The target was a bacterial flavin reductase domain FMN-binding protein.

Target sequence: MKTEWQQALGKMVYGIYVLTTGNGTAINGMVASWVSQVSHDPPLIMAAVHPNRYCHALIRQSGAFVLHVIAKDRKDFLSRFKGPNPTAKFSGLEWRKGKTGCPVLPDCIAYLECAVKESLQPGNHTLFIGEVVAGRLTADADALDTGDYDGVYTGKA

Starting minibinder sequence: QELIQEIFQELEQYAYEREDVEISEDFQEMFKLAYKYMDSGDEEALAKLKKLLKKNGIKVSLL

Computed backbone of the complex, before any changes:
Amino acid sequence: MKTEWQQALGKMVYGIYVLTTGNGTAINGMVASWVSQVSHDPPLIMAAVHPNRYCHALIRQSGAFVLHVIAKDRKDFLSRFKGPNPTAKFSGLEWRKGKTGCPVLPDCIAYLECAVKESLQPGNHTLFIGEVVAGRLTADADALDTGDYDGVYTGKA
Amino acid sequence: QELIQEIFQELEQYAYEREDVEISEDFQEMFKLAYKYMDSGDEEALAKLKKLLKKNGIKVSLL
Repeated sequence: MKTEWQQALGKMVYGIYVLTTGNGTAINGMVASWVSQVSHDPPLIMAAVHPNRYCHALIRQSGAFVLHVIAKDRKDFLSRFKGPNPTAKFSGLEWRKGKTGCPVLPDCIAYLECAVKESLQPGNHTLFIGEVVAGRLTADADALDTGDYDGVYTGKA
Repeated sequence: QELIQEIFQELEQYAYEREDVEISEDFQEMFKLAYKYMDSGDEEALAKLKKLLKKNGIKVSLL
């Protein structure tokens, strides 16, 4: 049975992003929703990633990640980055290596290349704090968020 | 390193296939050992990890 505050947490709305990263020999990506800007100067982004995700290990090794803002009508693109097989996620996709060395994807409306400045684990997720070092707007469309789903979005679907 | 890559990929595969993995003490310990090996090359951590992987039916071909 959910408590009252657990029910209230279910009403929070988050953006939905594709996070990519790599360590020079391996790359991966995942869907991420616990993401926020946390500073304007310097420009800092927080992304919360569970340690059981392979991207977590890769971010720790590389010190970098890329966040991709996904168009509201491209829910289909998210399914690519669910599941455990990194090679399948990038198969047939024309991605490029960004300034951070991490993959930059073609099917986004904006991307932000982040260099990790610090991290902390106040609970069961690591909060990676990255400084925005590159990025651009690539299309003019509305961003996908968890409010575009009926009920509560879990990020695992 | 290919071994480290395979370890983390197989652990994520295992977690993806199971609904209760986050509460498994063995699974939590496997990740702790994997990170310890990745961060420092601790061969004792790798040996313990190998035993836990075998116990839980997780195959890592480079081990």

All structures and binding effects described here were predicted by computation, and none was measured.

## Trial 1: E22D+Y35F+M38Q+D39E

Three of these mutations lay in binder helix 2. Tyr35 had hydrogen-bonded to target His56 and the backbone of Pro51 and Ala57, while packing against His56, Ala57 and Arg60. Met38 had rested on target Ala57 and Gln61, and Asp39 had formed a salt bridge with target Arg60. Glu22, in the binder's loop, had only grazed target Asn52 and Lys156.

The result was a predicted loss in binding, so the starting sequence remained the working design. The variant could not be placed reliably on the target. Removal of the tyrosine hydroxyl was a plausible cause, although the four effects could not be separated.

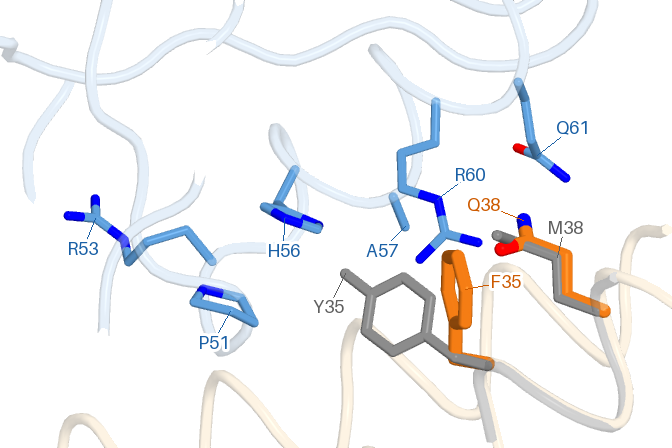
Y35F and M38Q, overlaid on the earlier pose near target Pro51, His56, Ala57 and Gln61, with old side chains gray, new ones orange and target residues blue. The close-ups each come from a single predicted structure, whose polar contacts are dashed; the text goes by what most predictions agree on, which may be fewer bonds.

## Trial 2: F27I

Phe27, in binder helix 2, had packed against target Asn52. Replacing it with isoleucine brought a large predicted gain, and F27I entered the working design. Ile27 made no lasting target contact, so the contacts did not explain the improvement. The smaller side chain may have let the helices settle more favorably.

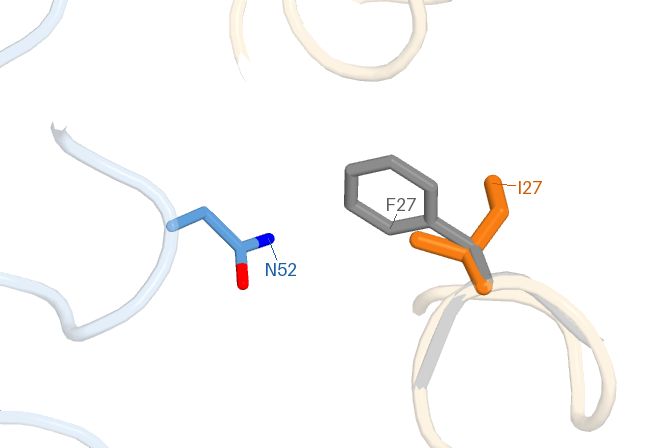
F27I beside target Asn52.

## Trial 3: Y16L

In binder helix 1, Tyr16 had lain against target Gly83 and Pro84. Leucine left predicted binding essentially unchanged and was not adopted. Leu16 leaned on target Arg53 instead, and binder Glu12 lost contact with target Pro84. One packing arrangement apparently compensated for the other.

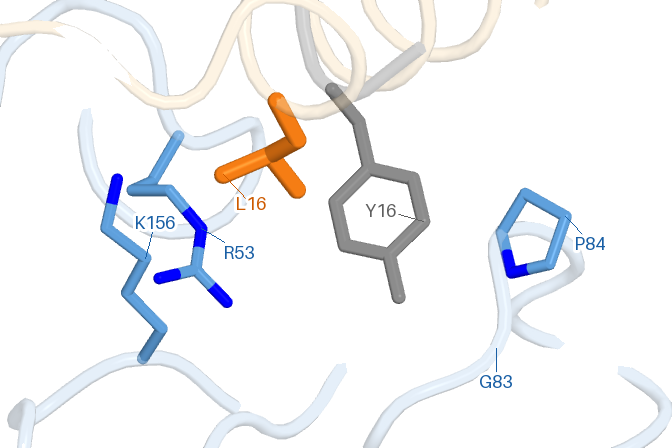
Y16L with target Arg53, Gly83 and Pro84.

## Trial 4: Q13N+D20E+F31Y+Y35M

Binder Gln13 had touched target Pro84, Phe31 had met target Asn52, and loop residue Asp20 had brushed target Lys156. Tyr35 had supplied its hydrogen bonds to target Pro51, His56 and Ala57. A large predicted loss followed, and the set was discarded. No dependable binding pose emerged. Methionine could not reproduce the tyrosine's hydrogen bonding, a likely but unisolated contribution.

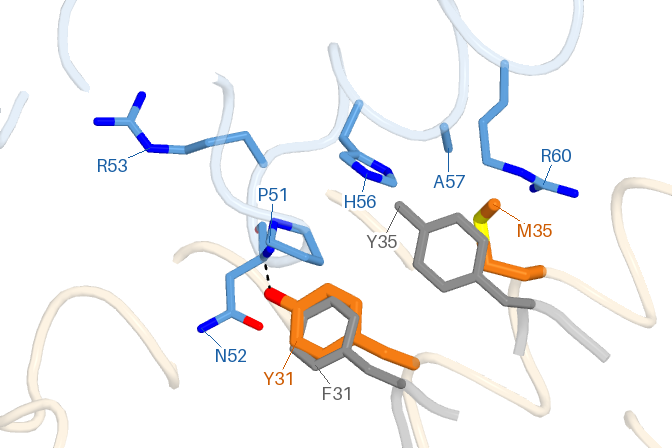
Y35M and F31Y near target Pro51, Asn52, His56 and Ala57.

## Trial 5: I4Q+E19A+F31L+Y35W

Binder Ile4 and Glu19 had made only glancing contact with target Gln61 and Lys156, respectively. Phe31 had packed on target Asn52, and Tyr35 had sat among target Pro51, His56, Ala57 and Arg60. The combination was rejected after a large predicted loss. Its placement on the target was uncertain. Tryptophan may have been too bulky for the tyrosine's site, though the other mutations could also have mattered.

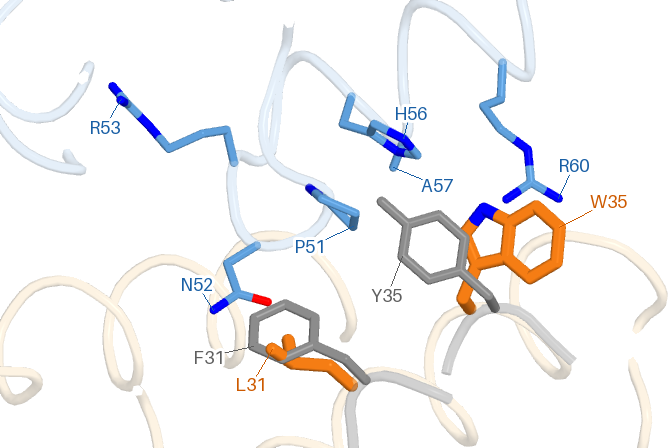
Y35W and F31L, overlaid on the earlier pose near target Pro51, Asn52, His56 and Arg60.

## Trial 6: Y35L

Here binder Tyr35, with its packing and its hydrogen bonds to target Pro51, His56 and Ala57, was changed alone. Leucine produced a predicted loss, and tyrosine stayed. Leu35 reached only target Ala57. Binder Gln9 also moved from target Tyr54 and Pro86 to Asn85, and binder Glu12 stopped packing on Tyr54. The ring and hydroxyl therefore seemed to help position both helices.

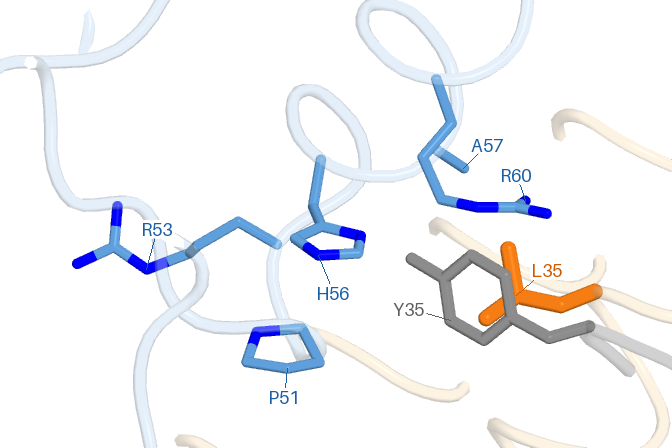
Y35L among target Pro51, His56, Ala57 and Arg60.

## Trial 7: M38W

In the working design, Met38 of helix 2 had packed against target Gln61. With tryptophan there was a large predicted loss, so methionine was retained. No trustworthy pose was found, perhaps because a rigid indole could not fit where a flexible chain had lain.

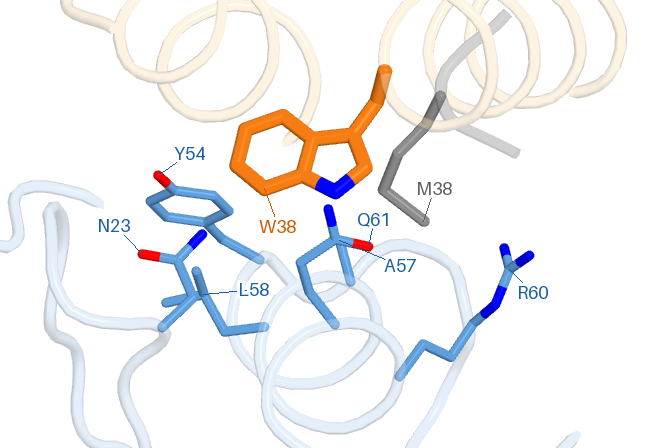
M38W near target Ala57, Leu58, Arg60 and Gln61.

## Trial 8: Q5N

Gln5, in binder helix 1, had hydrogen-bonded to target Thr25 and packed against Ala26 and Tyr54. Shortening it to asparagine gave a predicted gain and was carried forward. Asn5 hydrogen-bonded to both target Asn23 and Thr25. Elsewhere, binder Gln1 gained a hydrogen bond to target Gln61, while binder Glu12 left target Pro84. The shorter amide probably matched the spacing of this polar loop better.

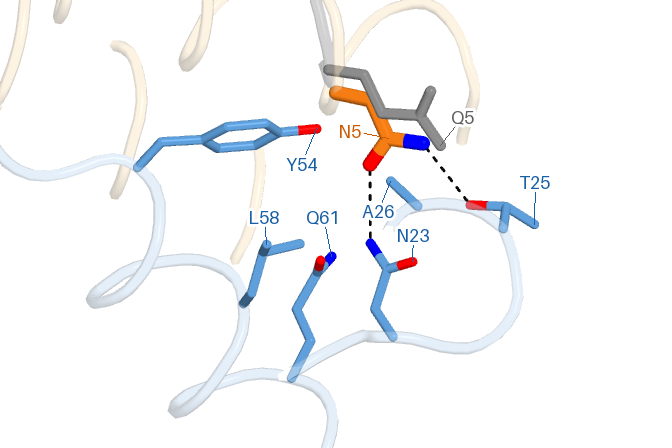
Q5N with target Asn23, Thr25, Ala26 and Tyr54.

## Trial 9: I4V+Q9M+R18N+I23A

Of these binder positions, only Gln9 in helix 1 had packed steadily on the target, at Tyr54 and Pro86. Ile4 had skimmed target Gln61, loop residue Ile23 had brushed target Asn52 and Ala157, and Arg18 had held no stable contact. Together the mutations yielded a predicted gain, and all four joined the working design.

Met9 kept the same partners, Val4 still grazed target Gln61, and neither Asn18 nor Ala23 engaged the target steadily. Methionine may have suited the two nonpolar rings, but no single mutation could be credited.

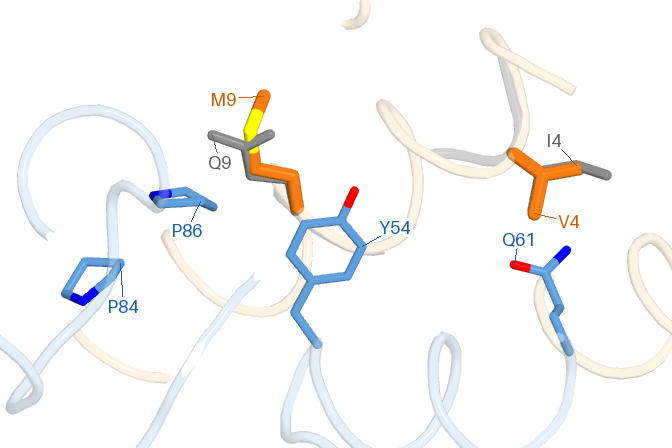
Q9M and I4V near target Tyr54, Gln61 and Pro86.

## Trial 10: N5Q

This mutation restored glutamine where binder Asn5 had hydrogen-bonded to target Asn23 and Thr25 and touched Ala26. The predicted loss was large, and asparagine was kept. Gln5 left the loop to pack against and hydrogen-bond with target Tyr54. Binder Tyr35 lost its packing on target Pro51, and Met38 exchanged target Arg60 for Ala57. Alongside trial 8, this suggested that the amide's reach mattered in both sequence backgrounds.

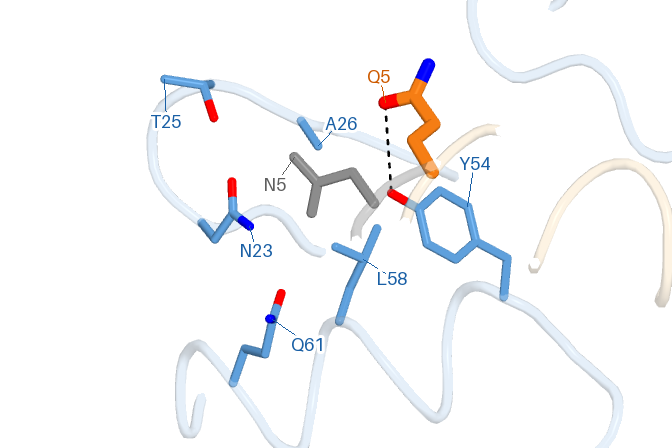
N5Q with target Asn23, Thr25, Ala26 and Tyr54.

## Trial 11: M9E

Binder Met9 had rested against target Tyr54 and Pro86. Glutamate made no appreciable difference to predicted binding, and the working design kept methionine. Glu9 packed on the same pair, presumably through its methylene groups. This tolerance weakened the idea that methionine's hydrophobicity had driven the gain in trial 9.

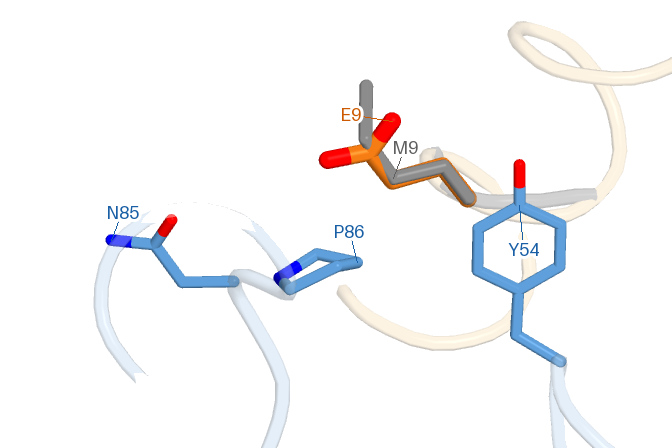
M9E beside target Tyr54, Asn85 and Pro86.

## Trial 12: D39F

Asp39, in binder helix 2, had formed the salt bridge with target Arg60. Phenylalanine caused a large predicted loss and was set aside. Phe39 packed against the arginine, but binder Tyr35 and Met38 both ceased to do so. An aromatic contact apparently could not make up for the charge pair and the packing around it.

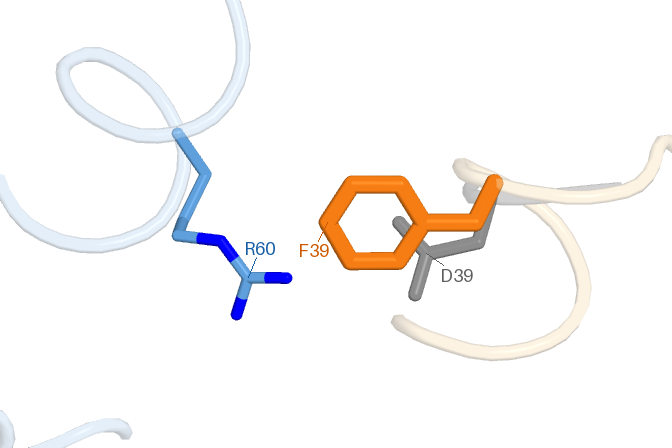
D39F beside target Arg60.

## Trial 13: K36A

Lys36, in binder helix 2, had made no persistent target contact. Neither a predicted gain nor a loss came from alanine, and lysine remained. Ala36 likewise had no steady partner, suggesting that this side chain mattered little despite adjoining binder Tyr35.

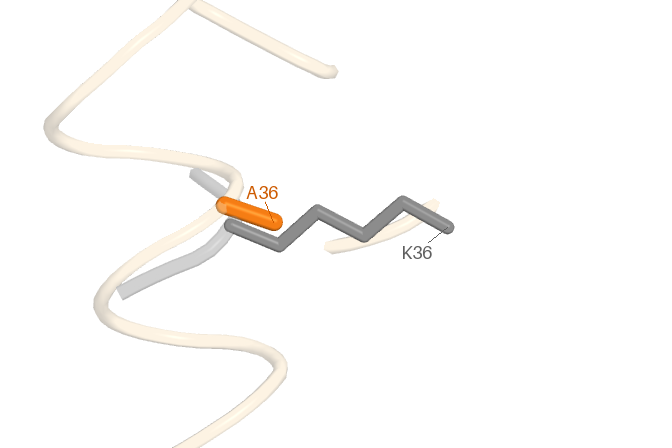
K36A, with no target residue close enough to be drawn.

## Trial 14: E12R

Glu12, in binder helix 1, had packed against target Arg53 and Tyr54, forming a salt bridge with the former and a hydrogen bond to the backbone of the latter. Reversing its charge led to a large predicted loss, so glutamate stayed. The variant had no well-defined pose. Arginine was probably repelled by target Arg53 and unable to accept the backbone hydrogen bond.

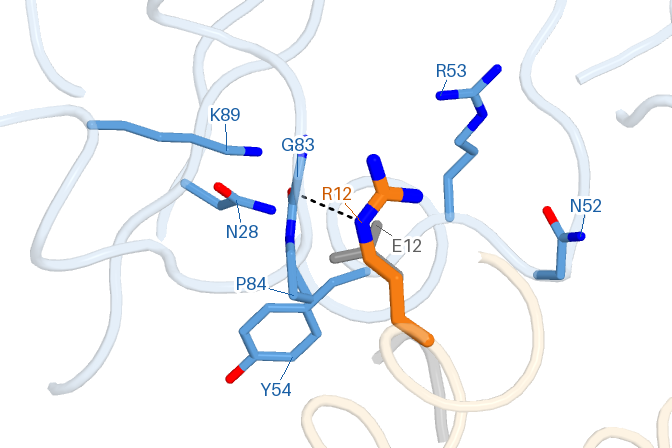
E12R near target Asn52, Arg53, Tyr54 and Pro84.

## Trial 15: E25P

Glu25, early in binder helix 2, had lacked a steady target partner. Predicted binding was about the same with proline, which was not taken forward. Pro25 also stayed out of the interface. Proline was probably tolerated because a helix's first turn requires no helical hydrogen bond from its backbone nitrogens.

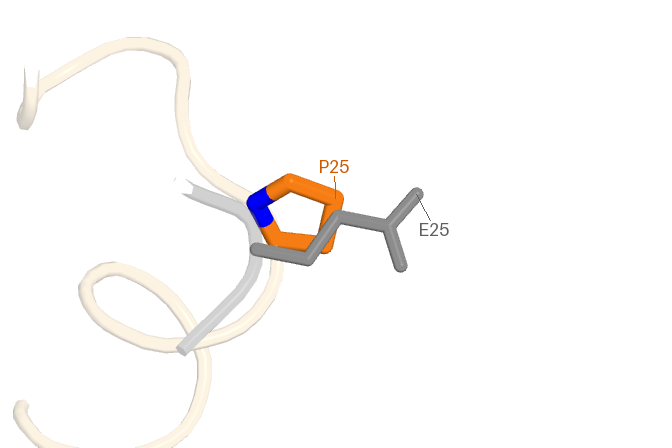
E25P, with no target residue within drawing range.

## Trial 16: A15G+E19Y+F31L+D39S

Binder Ala15 and Glu19 had lightly touched target Asn52 and Lys156, respectively. Phe31 had packed on target Asn52, and Asp39 had paired with target Arg60. These mutations incurred a large predicted loss and were dropped. The complex could not be modelled with confidence. Removing the charge at position 39 was a plausible cause, as in trial 12, but glycine might also have loosened helix 1.

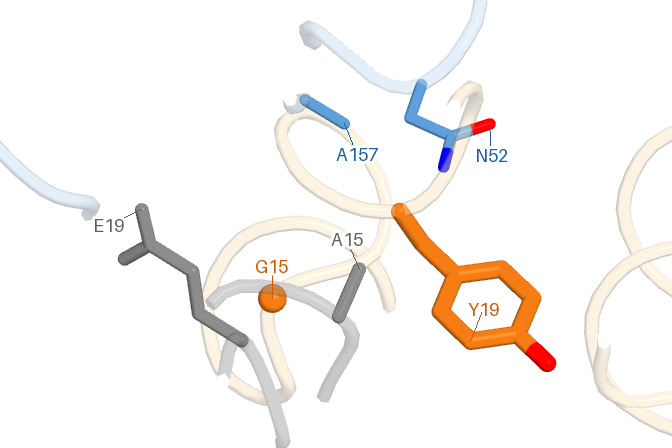
E19Y and A15G, overlaid on the earlier pose near target Asn52 and Ala157.

## Trial 17: F8Y+M9I+A15S+E19F

In binder helix 1, Phe8 had packed against target Tyr54 and Ala57, and Met9 against target Tyr54 and Pro86. Binder Ala15 and Glu19 had just reached target Asn52 and Lys156, respectively. The outcome was a large predicted loss, leaving the working design unaltered.

Tyr8 and Ile9 kept their predecessors' partners, Phe19 still grazed target Lys156, and Ser15 had no stable contact. However, binder Asn5 lost its hydrogen bonds to target Asn23 and Thr25, and Tyr35 lost its bond to the target Pro51 backbone. New packing by binder Gln1, Asn5 and Met38 apparently did not compensate. The binder may have shifted, though the responsible mutation was not identified.

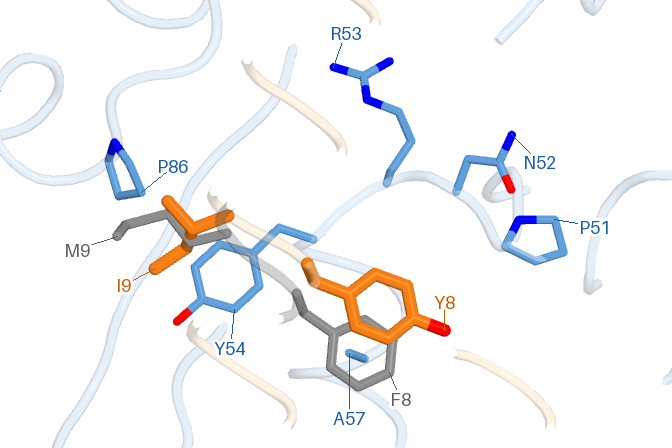
F8Y and M9I near target Tyr54, Ala57 and Pro86.

## The final design and the target's preferences

The best design came from trial 9 and carried I4V+Q5N+Q9M+R18N+I23A+F27I. It showed a large predicted gain over the start, with a confidently modelled interface.

Final sequence: QELVNEIFMELEQYAYENEDVEASEDIQEMFKLAYKYMDSGDEEALAKLKKLLKKNGIKVSLL

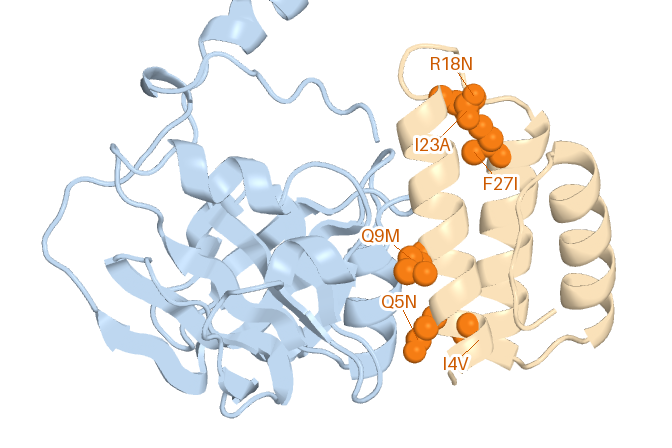
The final complex, with the target pale blue, the binder pale orange and side chains differing from the start as orange spheres.

The predictions favored precisely placed polar groups on both binder helices. Helix 1 did best with the short amide of Asn5 against target Asn23 and Thr25, and the acidic Glu12 against target Arg53 and the Tyr54 backbone. Helix 2 did best with Tyr35 hydrogen-bonding to target Pro51, His56 and Ala57, the flexible Met38 against target Arg60 and Gln61, and Asp39 paired with target Arg60.

Binder Phe8 added packing on target Tyr54 and Ala57, Gln13 on target Pro84, and Phe31 on target Asn52, though none was tested alone. Isoleucine was preferred to phenylalanine at binder position 27 despite making no steady contact, while positions 9, 16, 25 and 36 tolerated the single substitutions tried. The predictions argued against lengthening the binder's amide at position 5, reversing the charge at 12, replacing the tyrosine at 35, or introducing a bulky aromatic side chain at 38 or 39.